# Minibinder variants against chloramphenicol phosphotransferase

The target is chloramphenicol phosphotransferase from Actinomycetes.

Target sequence: MPESPRPTAPDGPRPGTVPGEPLTGKIIFLNGTSSSGKSSIAAELLRILDEPWFHMPVDAFHAMRSPREVAPEELPLVLRRTWQGFHRAVAGMAAAGNNVVVDHVLSEEWRLRDCLRLFEPRNVVLVGVRCSLEELRRREQARGDRPAGLAARQLRQVHAYGPYDVECDTTTASSVDCARRIRSFLARRPFPTAFERLRAEAAPGGQPLGDRPWPPGP

Starting binder sequence: MKVEDVMIKFKLKLDEKTEQEAYGFPDEKKGVVYVISNNEYSGSLLMITEGKLEDFLNGEFKPTKVIDATIPNLKEAIEKALKLLKE

Predicted structure:
């Protein structure tokens, strides 16, 4: 028996401004290394934007996990499931109509591909939070609260994914300046968005990251 | 005990061309070393791993356990490593 075709939700005009209609929430996606200033920008955004916004840092989700011993070969799976849960939590918050500032580090391509499948691309403002390697090293040394070298490793991949909607260079710009730039962009949001372009590019010639065996093998 | 008396700073090899700073806490009685390093997978959390002391002394550290990968900062990581040395 042929299956009934499923209705597809049209990507037509969003519901109007009538109070009470469900609207998909907006996502400001901050991508950058550890120590690049993402949390400071997020805090300032929450202060200056007129609507309620949620700061959702990926580290909060990893910090929720119980501190249990695991075999080293099992750790990548535990971490991958935490990232996957984080992406789905963000998507669920947005689907409920909540506005979210995502605070993430896209140092592996599969993390971006997972977000591209899950988030409505027209609702995402993809922000590159850049900081020079020299300044990142200075910040890591000044903090003294972790071993050096994390930001340098993350820089090898984190900014590999093409043009952003907004770029903020915290080497020289303050978190206030960065937040104001993002707010100005959000008010005008030209199309296509970075997420629209990236989702179109991700389809040709590659497997979706969600279909690969995880974690990627040794 | 004082941290500087038991903590060894070293370069932890991640692949042929990549190293990161790490801190080792040898336990000669147990024949292991506890190593604090960045948990690069989680953004900015730290982790403590355990491995064979002989491998560590030969410059070939390889973890045999991940004790805790959710540690928020170096102070807490050091406190946990010192506690493990006393066990």
């Amino acid at each position: 028996m042929p299956e009934s075709p499923r209705p597809t939700a049209p990507d037509g005009p969003r519901p109007g401004t009538v109070p009470g209609e469900p609207l998909t929430g907006k996502i400001i996606f901050l991508n950058g290394t550890s120590s690049s200033g993402k949390s400071s920008i997020a805090a300032e955004l929450l202060r200056i934007l007129d609507e309620p916004w949620f700061h959702m840092p990926v580290d909060a989700f990893h910090a929720m996990r119980s501190p249990r011993e695991v075999a080293p070969e099992e750790l990548p799976l535990v971490l991958r499931r935490t990232w996957q849960g984080f992406h789905r939590a963000v998507a669920g918050m947005a689907a409920a109509g909540n506005n979210v500032v995502v605070d993430h580090v896209l140092s592996e391509e599969w993390r971006l591909r997972d977000c591209l499948r899950l988030f409505e691309p027209r609702n995402v403002v993809l922000v590159g939070v850049r900081c020079s390697l020299e300044e990142l090293r200075r910040r890591e040394q000044a903090r003294g609260d972790r071993p050096a070298g994390l930001a340098a490793r993350q820089l090898r991949q984190v900014h590999a994914y093409g043009p952003y909607d907004v770029e903020c260079d915290t080497t020289t710009a303050s978190s206030v300046d960065c937040a104001r730039r993002i707010r100005s962009f959000l008010a005008r949001r030209p199309f296509p968005t970075a997420f629209e372009r990236l989702r179109a590019e991700a389809a040709p010639g590659g497997q979706p990251l969600g279909d690969r065996p995880w974690p990627p093998g040794p | 005990m004082k941290v500087e008396d038991v903590m060894i700073k070293f370069k932890l090899k991640l692949d042929e061309k990549t190293e990161q700073e790490a801190y080792g806490f040898p336990d000669e009685k147990k024949g292991v070393v506890y190593v604090i390093s960045n948990n690069e997978y989680s953004g900015s959390l730290l982790m403590i791993t355990e491995g064979k002391l002989e491998d560590f002394l030969n410059g070939e550290f390889k973890p045999t356990k991940v004790i805790d990968a959710t540690i928020p900062n170096l102070k807490e990581a050091i406190e946990k490593a010192l506690k493990l040395l006393k066990e």

Every structure and binding outcome here comes from computation, not from experiment.

## The central loop and its surroundings

What happens when the starting binder, the first baseline, takes L45V in its central loop and L74F in helix 2?

Result: Predicted affinity is about the same. V45 still rests against target H62, and F74 keeps the packing and backbone hydrogen bond with target D145. A bond between backbones plausibly tolerates different side chains.

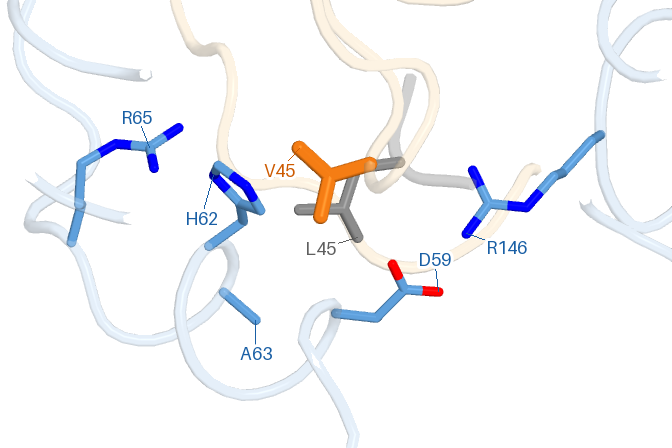
Binder L45V near target D59, H62 and A63, with the old side chain gray, the new one orange and target residues blue. Each close-up shows one of several predicted models, with close polar atoms joined by dashes; the discussion ignores those that don't recur across predictions.

Does removing a hydroxyl from the same loop with S42A matter?

Result: Predicted binding holds steady. Alanine sits against target H62 as serine does, suggesting that the hydroxyl contributes little.

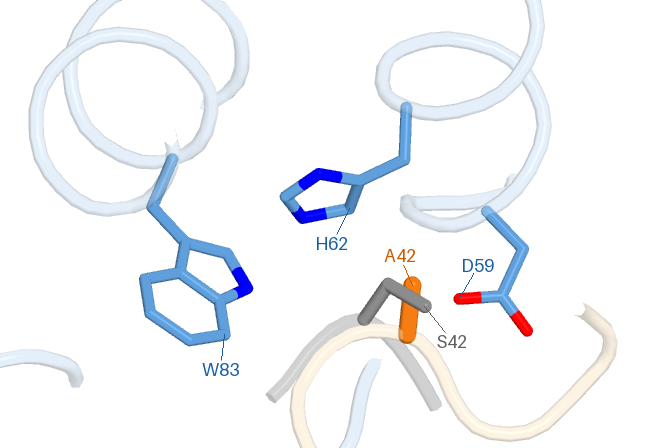
Binder S42A with target D59, H62 and W83.

What does neutralizing a loop charge with E40Q do?

Result: The variant is a comparable predicted binder. E40 only grazes target L150 and R153, whereas Q40 hydrogen-bonds to R153, but the added bond brings no clear advantage.

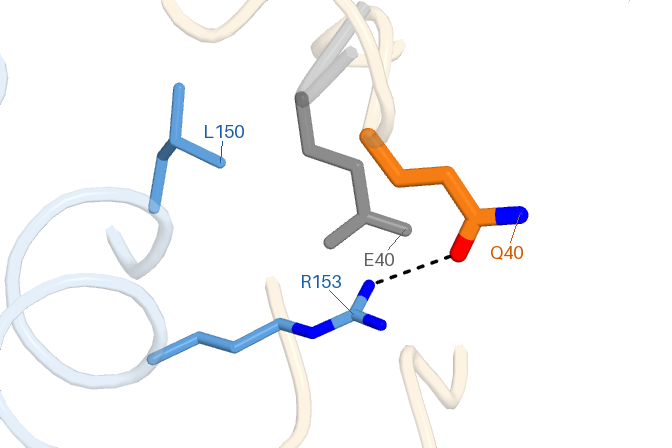
Binder E40Q beside target L150 and R153.

## The strands and the approach to helix 2

How does the binder fare with L14I in strand 1 and E21Y in strand 2?

Result: Predicted affinity hardly moves. I14 preserves the contact with target R153. Y21 keeps the backbone hydrogen bond to target A148 but loses packing against P147 and A148. New contacts, from binder Q20 to target G149 and binder E40 to target R153, may compensate.

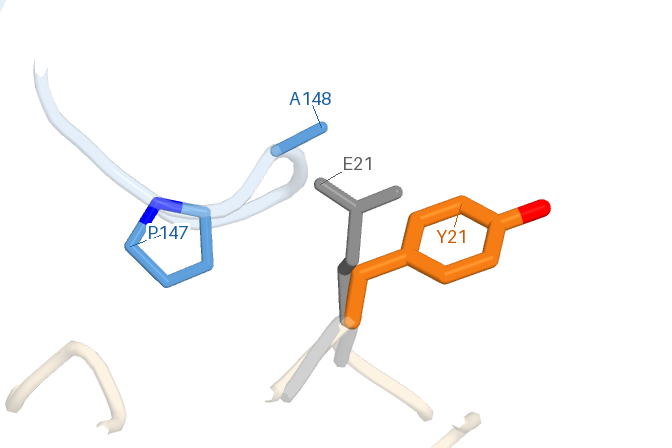
Binder E21Y beside target P147 and A148.

What follows from pairing the loop mutation T70Q with L74K in helix 2?

Result: Predicted binding is essentially unchanged. Q70 stays against target R65 and adds hydrogen bonds to its side chain and backbone. K74 retains the contacts with target D145 and bonds to the backbone of G144. Meanwhile, binder D68 loses touch with target P67, possibly offsetting these additions.

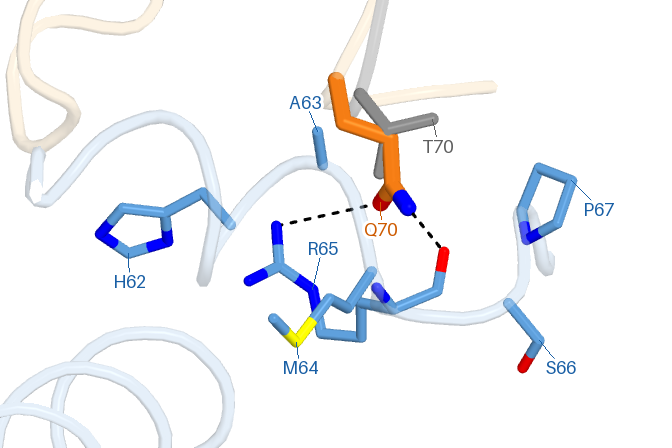
Binder T70Q with target R65, S66 and P67.

Does lengthening an amide side chain in strand 3 with N38Q make a difference?

Result: Predicted affinity stays level. Q38 still touches target L150 but gives up the packing and hydrogen bond with P147. Other contacts shift too, including a new salt bridge from binder D15 to target R153, so the loss may be small or compensated.

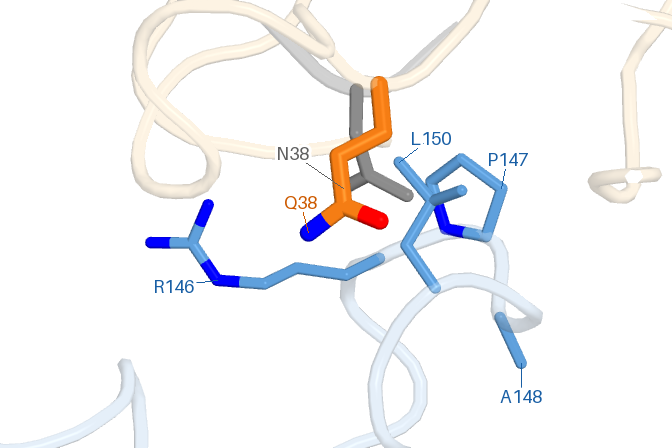
Binder N38Q among target R146, P147, A148 and L150.

What is the effect of D15S in strand 1 together with L46F in strand 4?

Result: Predicted affinity falls sharply. In the baseline, D15 only brushes target R156, while L46 lies against target R146 and P147. The variant cannot be placed reliably on the target, so its contacts are unknown. Phenylalanine may crowd that target loop, or losing aspartate may weaken attraction to nearby arginines; the paired mutations leave this unresolved.

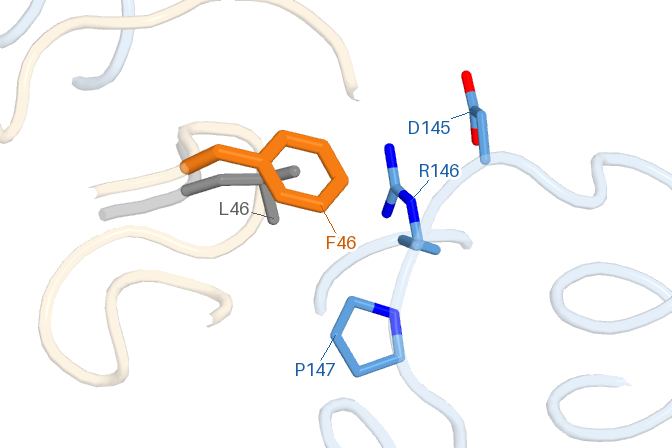
Binder L46F with target D145, R146 and P147.

## Along the target's D145–R153 stretch

What does adding a negative charge to strand 2 with Q20E do?

Result: Predicted affinity rises, and this variant becomes the baseline. Q20 scarcely reaches target A148, whereas E20 packs against target G149 and R153 and forms a salt bridge with R153. Since glutamine and glutamate are similar in size, charge pairing is the likely reason.

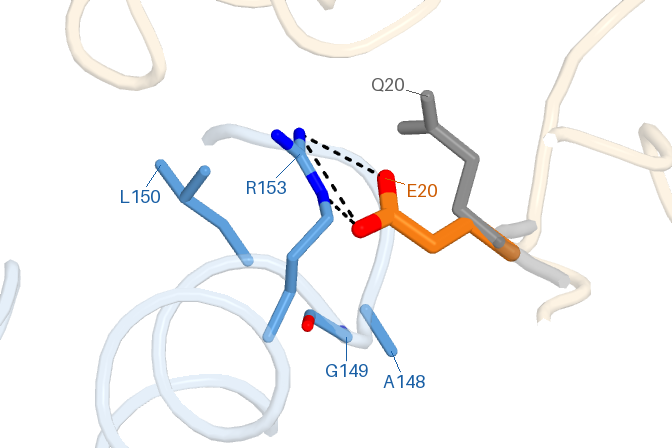
Binder Q20E near target A148, G149 and R153.

With E20 in place, how does the loop mutation N73H fare?

Result: It makes little difference to predicted affinity. Asparagine and histidine both make only glancing contact with target D145, as expected of a peripheral position.

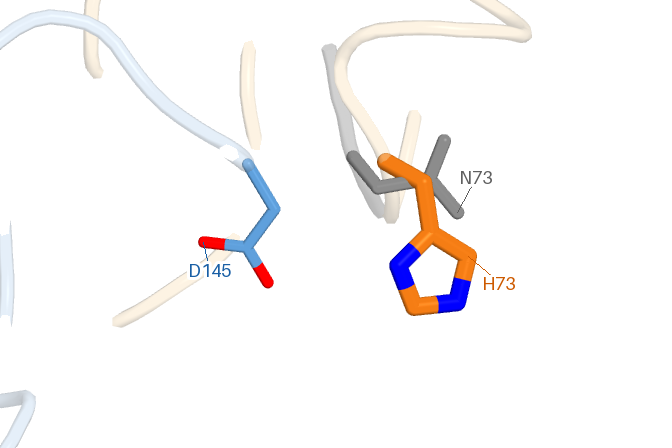
Binder N73H beside target D145.

What happens when Y23M replaces an aromatic ring in strand 2?

Result: The variant is a similar predicted binder. Methionine packs against target P147 as tyrosine does, suggesting that a flexible nonpolar chain can cover this proline about as well as a ring.

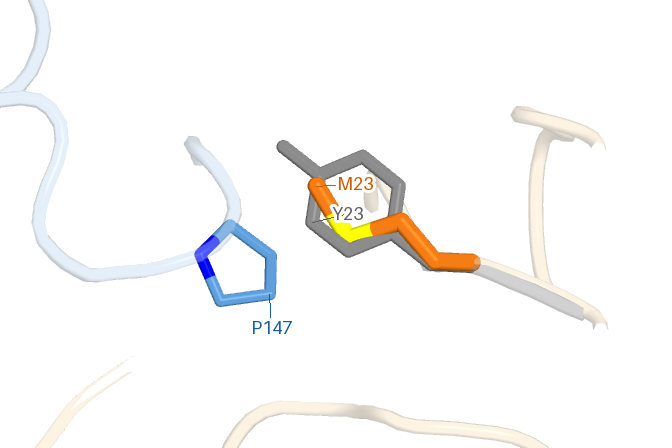
Binder Y23M beside target P147.

## The central loop and neighboring strands

How does S42A behave in the baseline that carries E20?

Result: Predicted binding is again about the same. Here the loop's S42 only skims target R111, while A42 settles against target H62 without a clear benefit. The baseline keeps serine.

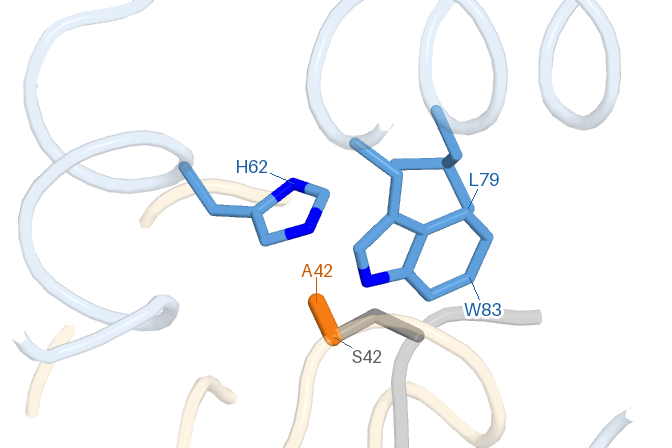
Binder S42A with target H62, L79 and W83.

What if strand 2 takes a branched, nonpolar side chain through E20V?

Result: This is a much poorer predicted binder, with no dependable bound arrangement. Valine cannot reproduce the salt bridge from E20 to target R153. Yet the starting design docks with uncharged Q20, so valine's shape or lack of polarity probably adds to the cost.

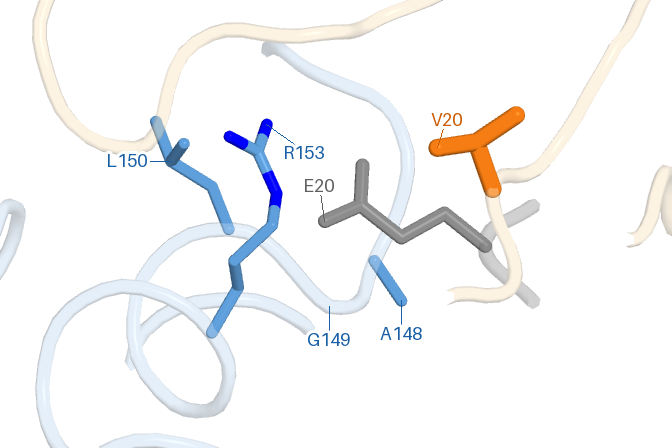
Binder E20V, overlaid on the baseline's pose, with target A148, G149, L150 and R153.

How does N38W, which puts a large ring on strand 3, compare?

Result: The mutation is predicted to diminish binding. W38 keeps asparagine's contacts with target P147 and L150, including the hydrogen bond, and also packs against R146. However, binder L46 loses its own contact with target R146. Given that glutamine is tolerated here, tryptophan's bulk may be disturbing the neighboring packing.

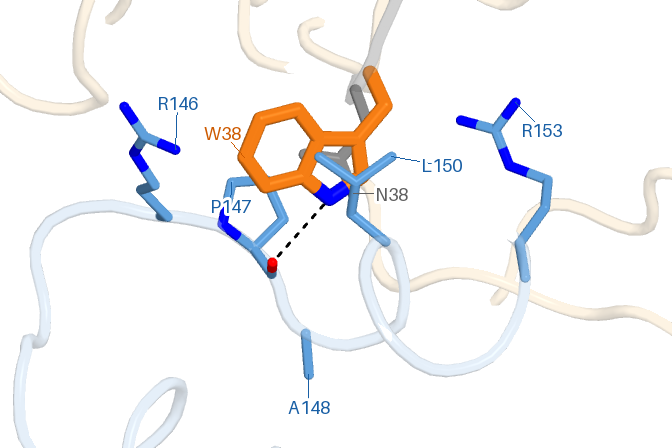
Binder N38W among target R146, P147 and L150.

What comes of combining E20Q in strand 2 with N73R in the loop before helix 2?

Result: Predicted affinity decreases. Q20 loses the salt bridge to target R153 and only grazes A148 and G149, while R73, like asparagine, hardly meets target D145. The earlier comparison of Q20 and E20 alone points to position 20 as the likely cause.

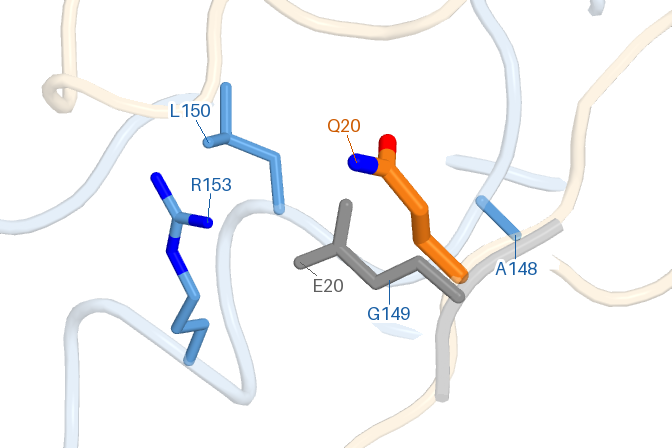
Binder E20Q near target A148, G149 and R153.

What happens when the central loop takes Y41D and S42A together?

Result: Predicted affinity increases, and both mutations join the baseline. Y41 packs against target P76 and L79, with its backbone bonded to target R111. D41 keeps the L79 contact, forms a salt bridge with R111 and hydrogen-bonds through its backbone to target H62 and W83. A42 now touches L79, and binder E40 and S44 gain hydrogen bonds to target S107 and S34, respectively.

These contacts seem to outweigh the closeness of D41 to the negatively charged target E108. Because S42A alone changes little, Y41D probably drives the gain, though it may depend on the adjacent alanine.

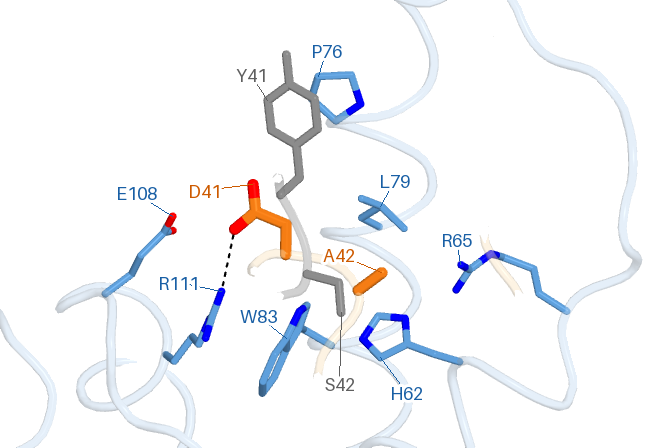
Binder Y41D and S42A with target H62, L79, W83, E108 and R111.

## The whole interface

The best design carries Q20E, Y41D and S42A and is a far better predicted binder than the start.

Final binder sequence: MKVEDVMIKFKLKLDEKTEEEAYGFPDEKKGVVYVISNNEDAGSLLMITEGKLEDFLNGEFKPTKVIDATIPNLKEAIEKALKLLKE

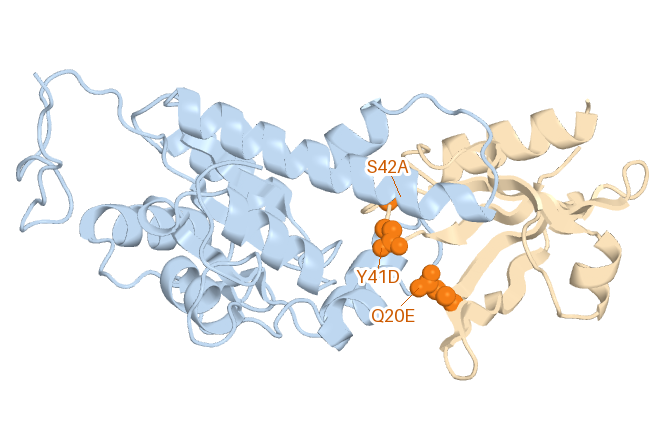
The final complex, with the target pale blue, the binder pale orange and the side chains from Q20E, Y41D and S42A as orange spheres.

The predictions favor acidic binder side chains facing target arginines: E20 opposite R153, and D41, accompanied by A42, opposite R111. Around these, binder Y23 and L46 supply nonpolar packing against target P147, with methionine also accepted at 23. A modest amide suits position 38, and binder S44 hydrogen-bonds to target S34, D59 and R146. Backbone hydrogen bonds join binder V66 to target V70 and binder L74 to target D145, with varied side chains tolerated at 74.

The predictions disfavor giving up the charge at binder position 20, especially for valine, placing tryptophan at 38, and combining D15S with L46F. Extra hydrogen bonds alone do not reliably raise predicted affinity; the favored pattern is complementary charge with room for the surrounding packing.